Mutating a minibinder against a ferredoxin-type protein

The target is a 2Fe-2S ferredoxin-type domain-containing protein from Acidobacteriota.

Target sequence: MNLTNLEDILEPFNRLIQINIQDETVSVPENNYLLRCLQFLKLEAISMGDFCWNGNCANCQVWVITDNGEKPVLSCRTRVQEGMKISRMSDTLKAIFIKPAP

Starting binder sequence: SEFLEKIAEVVKKFIKEELGIDESKIKVKVFEKGGRYKLLFVFSDGLVVVYIDKNGEIIKVRLHTFDLSKEKWLELNDKLKEKLKNFMKELKLQ

Structure prediction before any mutation:
């Protein structure tokens, strides 16, 4: 299995950083919008999904945990930060990242 | 296949000409299932997706860039669709 196919897709980045999605630690490229990082994790589903990539819709919305509680952000307009903790996702993103029971 | 390579060249040339992005900075990924193809073009500030059905027909073309006005976005999407439509006509006349 080729785990580096994302170096063929996303340029430039210098290193992977760690973020948390609902208690799971994942590695994503630094210096990218969060939606790009989600694309890195789920290339086909995010690339082909119903996202505007320019902040005009809320289909990419996530909630990040801050010192003051959960804050909603648009992942297409929010740059990833080391240690960022994502507590919730939009219905569109849940369909991609949370597999339903049959 | 030579068909998919030709489509990819048309799309990469379009991205270079319209957005000024060098072809070496455009990454191409092909997803294949049941004779259908999804072509993904990723670059620093956007992406292009192209869907090709089992008959070799282009059934969906979408271009996204992260910072374009709606008017420019619509213009570029229409231009790309027209270029691919014309390319497909020429290919069938060979």
């Amino acid at each position: 299995m080729n785990l580096t196919n994302l170096e063929d897709i996303l340029e430039p980045f210098n290193r992977l950083i760690q973020i948390n999605i609902q208690d799971e630690t994942v590695s994503v490229p630094e210096n990218n919008y969060l939606l790009r990082c989600l694309q890195f994790l789920k290339l086909e589903a995010i690339s082909m999904g119903d996202f505007c990539w320019n902040g005009n819709c809320a289909n990419c919305q996530v909630w990040v945990i801050t010192d003051n509680g959960e804050k909603p952000v648009l992942s297409c307009r929010t740059r990833v930060q080391e240690g960022m903790k994502i507590s919730r996702m939009s219905d569109t993103l849940k369909a991609i990242f949370i597999k339903p029971a049959p | 296949s030579e068909f998919l390579e030709k489509i990819a060249e048309v799309v990469k040339k379009f991205i270079k000409e319209e957005l000024g992005i060098d072809e070496s900075k455009i990454k191409v990924k092909v997803f294949e299932k049941g004779g259908r193809y999804k072509l993904l073009f990723v670059f620093s500030d956007g992406l292009v997706v192209v869907y090709i059905d089992k008959n070799g027909e282009i059934i969906k073309v979408r271009l996204h860039t992260f910072d374009l006005s709606k008017e420019k976005w619509l213009e570029l999407n229409d231009k790309l669709k027209e270029k691919l439509k014309n390319f497909m006509k020429e290919l069938k006349l060979q």

Every structure and binding outcome here comes from prediction, not from measurement.

What does L47→Y do, given that this leucine on binder strand 3 rests against target S47 and W53? The variant scores far below the starting sequence and cannot be placed reliably on the target. Tyrosine's ring may be too bulky for the space.

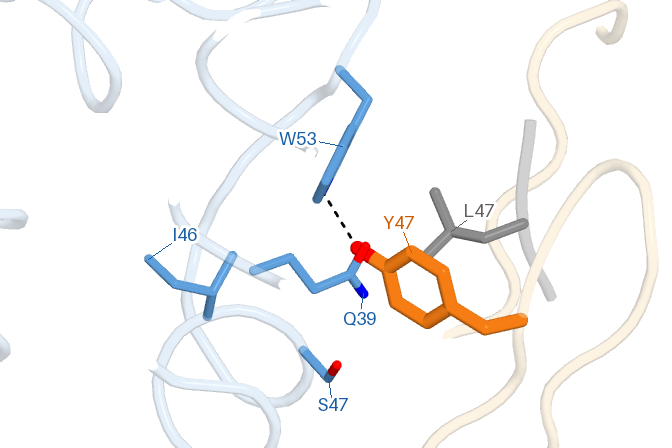
L47→Y near target Q39, I46, S47 and W53, with the old side chain gray, the new one orange and target residues blue. Only one of the repeated predictions is pictured each time, with dashes for its possible hydrogen bonds; the text counts only contacts that most of the models share.

How does K27→M fare on strand 1, where the lysine lies against target D8 and I9? It is predicted to bind better and becomes the parent sequence. The binder shifts, and methionine meets target T4, N5, L6 and L43, whose leucines probably favor an uncharged, greasy neighbor. Binder S24 and R62 gain hydrogen bonds to target T4 and S47, respectively.

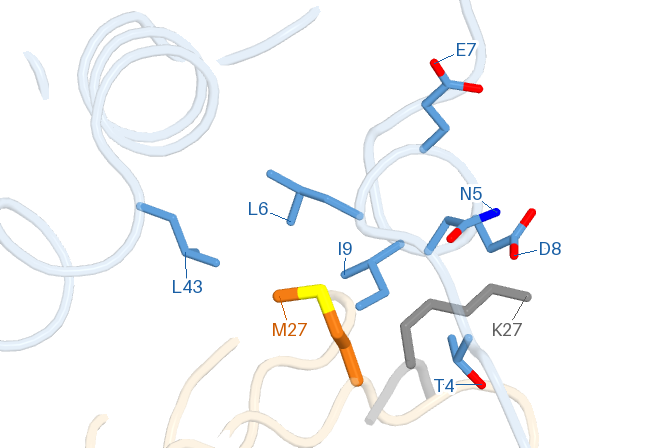
K27→M with target T4 through I9 and L43.

What follows from L40→A, which shortens a strand 2 side chain touching target L43 and S47? The mutation is computed to be strongly unfavorable. The binder shifts and alanine only grazes target S47 and M48, suggesting that leucine fills a space a methyl group cannot.

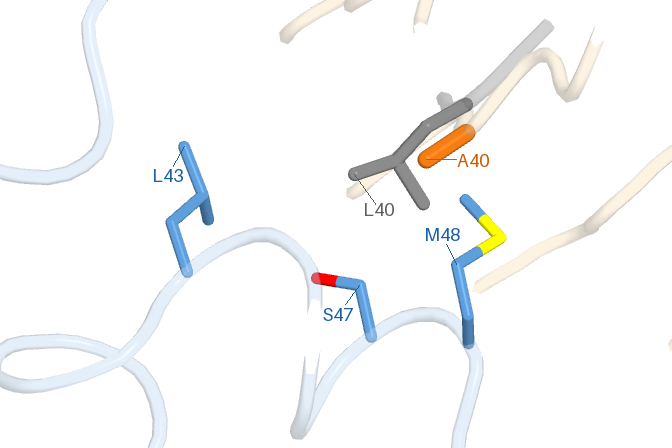
L40→A beside target L43, S47 and M48.

Does Y51→R matter on strand 3, where the tyrosine just brushes target M48? The variant scores about level with the parent sequence, which is retained. Arginine finds no lasting contact, so the ring's light touch probably contributes little.

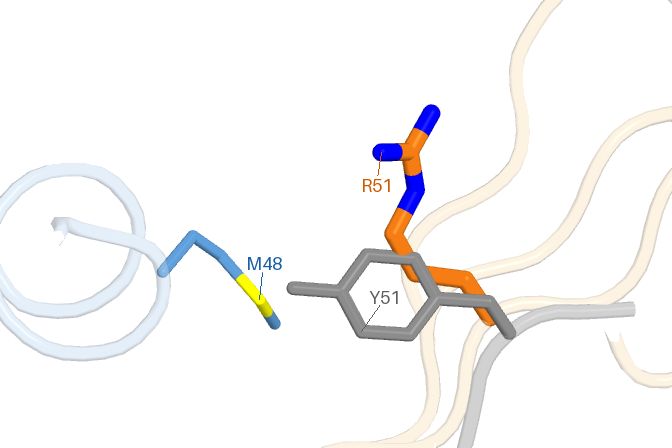
Y51→R beside target M48.

What about D45→E, in a binder loop that skims target R36? It scores below the parent sequence. Glutamate keeps the charge and the same marginal contact, while binder M27 gains contact with target I9. These contacts do not explain the decline.

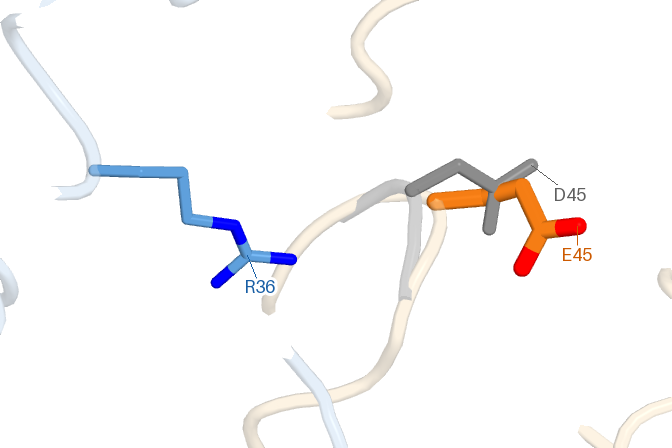
D45→E near target R36.

How does V42→T affect a strand 2 position that leans on target I9? The variant is predicted to bind worse. Threonine keeps that contact and adds a hydrogen bond to target Q39, but the bond may not repay the cost of taking a hydroxyl out of water.

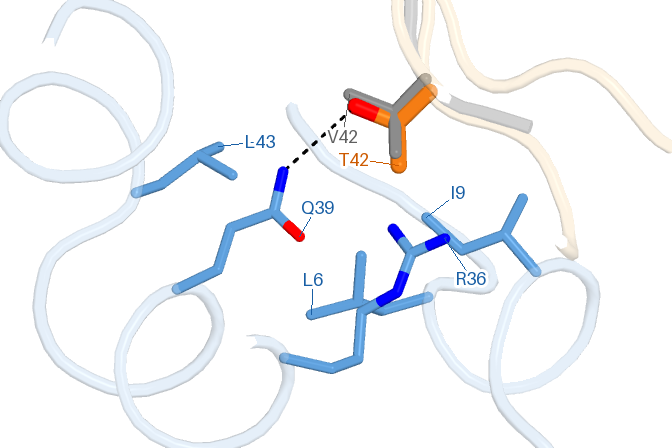
V42→T among target L6, I9, R36, Q39 and L43.

What happens with F43→E on strand 2, where the phenylalanine's backbone hydrogen-bonds to target R36? It scores far below the parent sequence, and no dependable complex emerges. Glutamate offers the same backbone atoms, so the ring may be needed to support the binder's fold and position that bond.

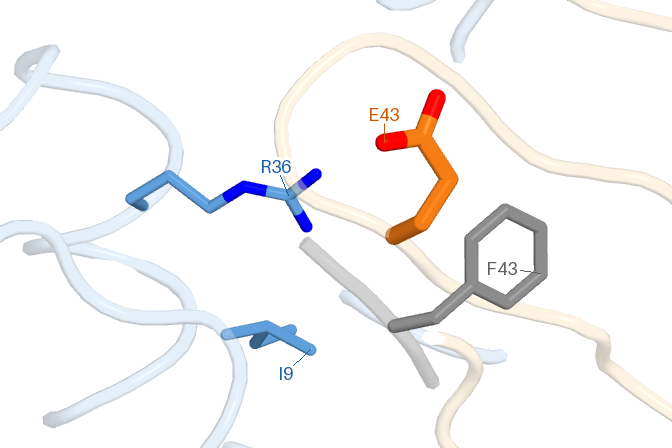
F43→E with target I9 and R36.

How does L47→Y fare with binder M27 in place, now that the leucine touches target W53 but no longer target S47? It is predicted to bind much worse, again without a trustworthy binding arrangement. Seeing this in both backgrounds suggests a local problem of fit.

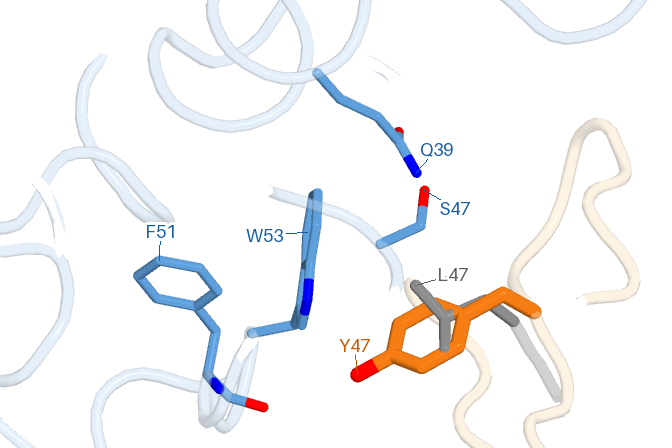
L47→Y with target Q39, S47, F51 and W53.

And L47→V, which puts a smaller hydrophobic residue at that contact with target W53? This is computed to be highly unfavorable, leaving the binder's placement uncertain. With both larger and smaller replacements disfavored, the site seems to need leucine's particular reach and shape.

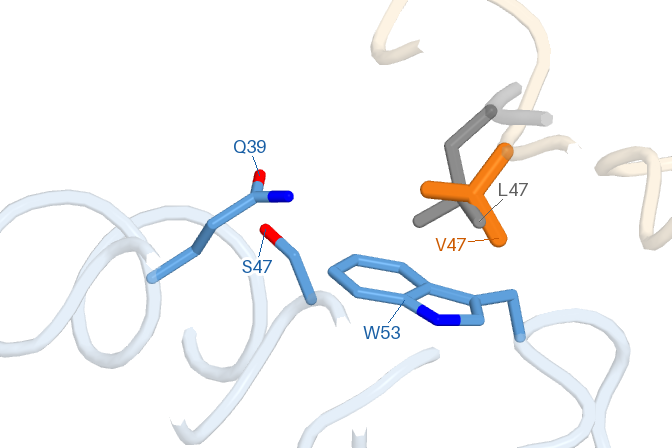
L47→V near target Q39, S47 and W53.

What is the effect of R62→Q on strand 4, where arginine hydrogen-bonds to the backbone of target S47 and G49? The variant scores below the parent sequence. Glutamine holds no stable contact, and binder H64 loses its bond to the backbone of target C52. Arginine's length and multiple donors likely suit these backbone carbonyls.

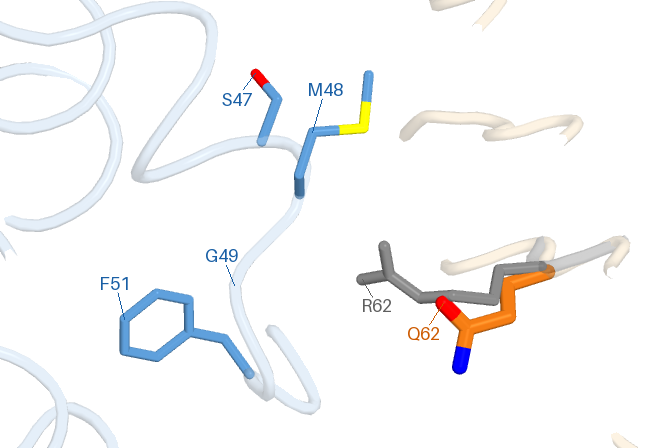
R62→Q beside target S47, M48, G49 and F51.

Where does F66→I lead, in a loop whose phenylalanine sits against target R36 and W53 and bonds through its backbone to target R77? It is predicted to bind worse. On the target, isoleucine keeps W53 and R77 but trades R36 for Y33. A flat ring probably pairs better with arginine and tryptophan than a branched chain does.

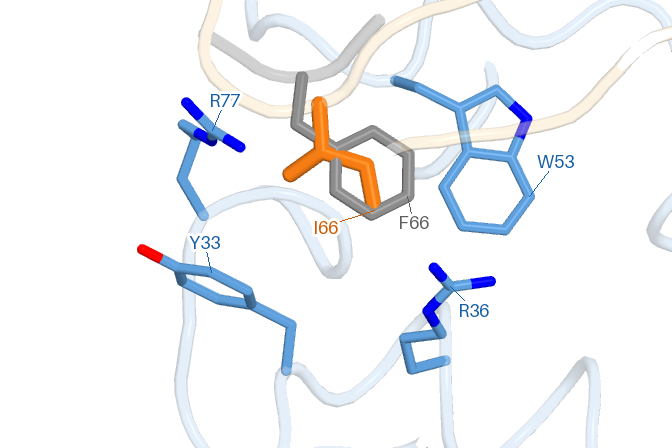
F66→I among target Y33, R36, W53 and R77.

What comes of V42→A, trimming the strand 2 valine that meets target I9? The mutation is computed to be favorable and joins K27→M in the parent sequence. Alanine still reaches target I9. Binder K12 now hydrogen-bonds to target N2, binder I26 pairs backbones with target L3, and binder M27 also touches that leucine. Given the threonine result, a small nonpolar residue seems preferred, perhaps because it lets the target's N-terminus settle against the binder.

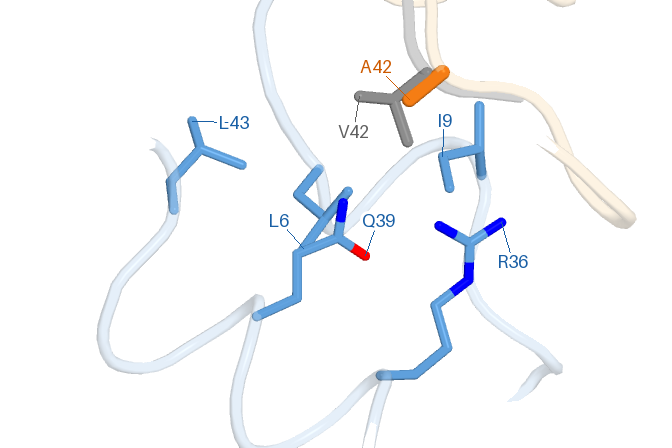
V42→A among target L6, I9, R36, Q39 and L43.

Does L40→I, swapping isomers at the strand 2 contact with target L43 and S47, make a difference? It scores far below the parent sequence and yields no convincing complex. Isoleucine branches closer to the backbone, so this and the alanine variant suggest that both shape and size count here.

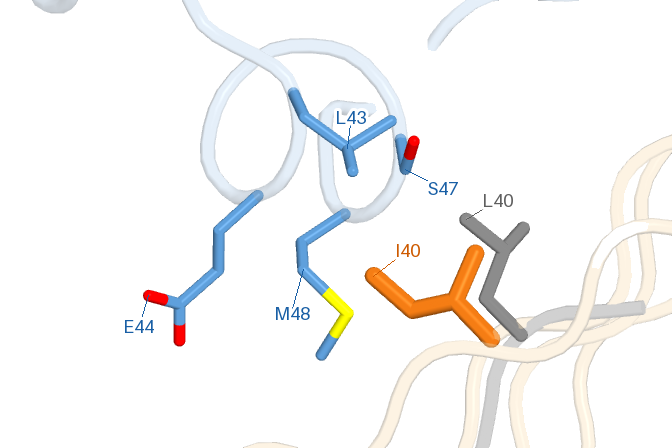
L40→I with target L43, E44, S47 and M48.

What does T65→G do on strand 4, where threonine hardly reaches target N54? The variant is predicted to bind worse. Glycine keeps that faint contact, but the recently gained contacts with target N2 and L3 disappear. Its flexibility may loosen the strand, though the link to those losses is unclear.

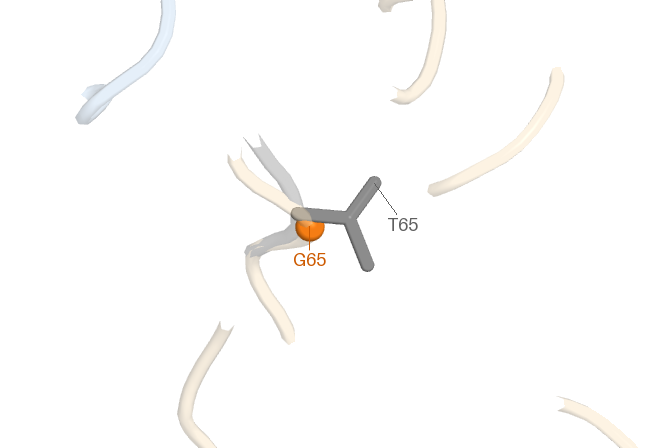
T65→G, with no target residue close enough to draw.

How about E5→I on helix 1, where glutamate has no persistent target partner? It is computed to be unfavorable. Isoleucine has no partner either, yet contacts with the target's N-terminus rearrange: those gained with V42→A give way to other hydrogen bonds with target N2 and T4. The effect appears to be indirect.

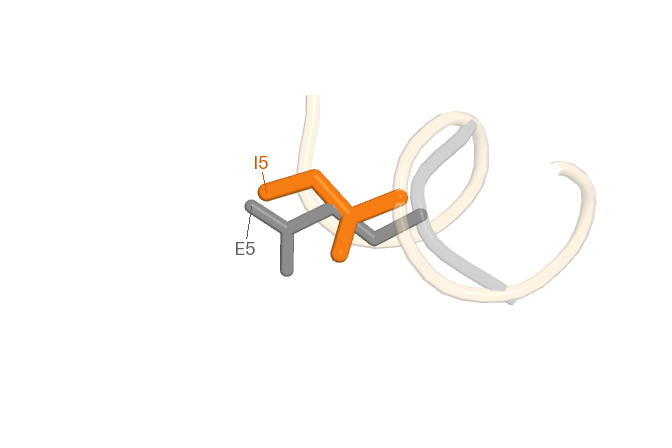
E5→I, with no target residue within drawing range.

What results from M27→R, replacing the strand 1 methionine that contacts target L3, T4, N5, L6 and L43? The variant is predicted to bind far worse, with no reliable docking position. Like the original lysine, arginine brings a charge to a leucine-rich patch, and its bulkier tip may be harder still to accommodate.

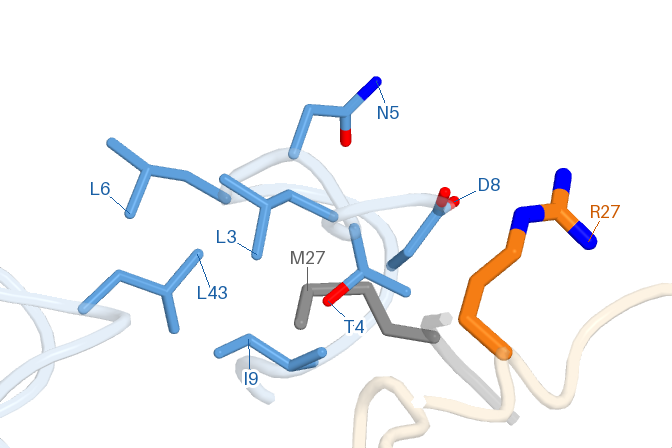
M27→R with target L3 through L6, D8, I9 and L43.

How does S44→E play out in a binder loop whose serine backbone hydrogen-bonds to target R36? It scores far below the parent sequence, and the complex cannot be modelled with confidence. The loop may need a compact residue more than it benefits from a charge opposite arginine's.

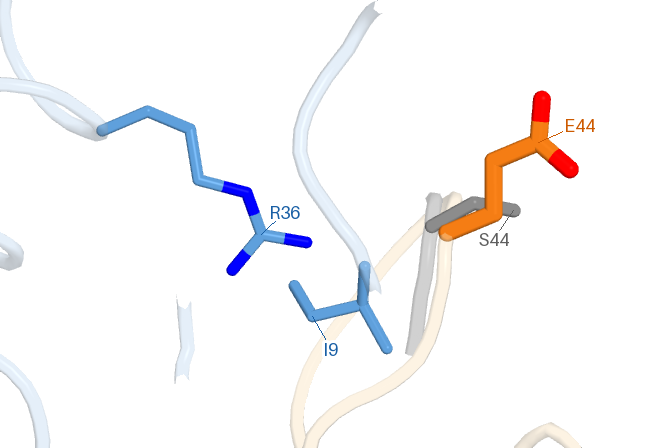
S44→E laid onto the parent sequence's pose, near target I9 and R36.

The best design carries K27→M/V42→A. It is predicted to bind far better than the starting sequence, and its interface is modelled with confidence.

Final sequence: SEFLEKIAEVVKKFIKEELGIDESKIMVKVFEKGGRYKLLFAFSDGLVVVYIDKNGEIIKVRLHTFDLSKEKWLELNDKLKEKLKNFMKELKLQ

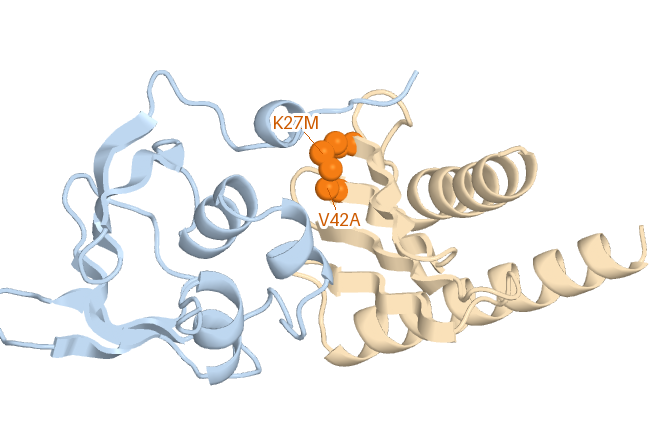
The final complex, with the target pale blue, the binder pale orange and the side chains from K27→M/V42→A as orange spheres.

For this target, the predictions favor closely fitted nonpolar side chains. On the binder, that means methionine at 27 against target L3, L6 and L43, alanine at 42 beside target I9, and leucine at 40 against target L43 and S47. Target W53 is best served by leucine at binder position 47 and phenylalanine at 66, whose ring also meets target R36.

Around these, the predictions favor keeping binder R62 for its bonds to the target backbone, binder F43 and S44 where the backbone meets target R36, and the backbone pairing with target L3. Binder F31, K38 and V49 cover target M48, and K38 forms a salt bridge with target E44, though no variant tests these three. Binder position 51 tolerates arginine.

The predictions argue against positive charge at binder position 27, threonine at 42, reshaping the leucines at 40 and 47, and placing glutamate at 43, 44 or 45, despite the nearby target arginine. Even binder E5 and T65, with little or no target contact, score above the replacements tried.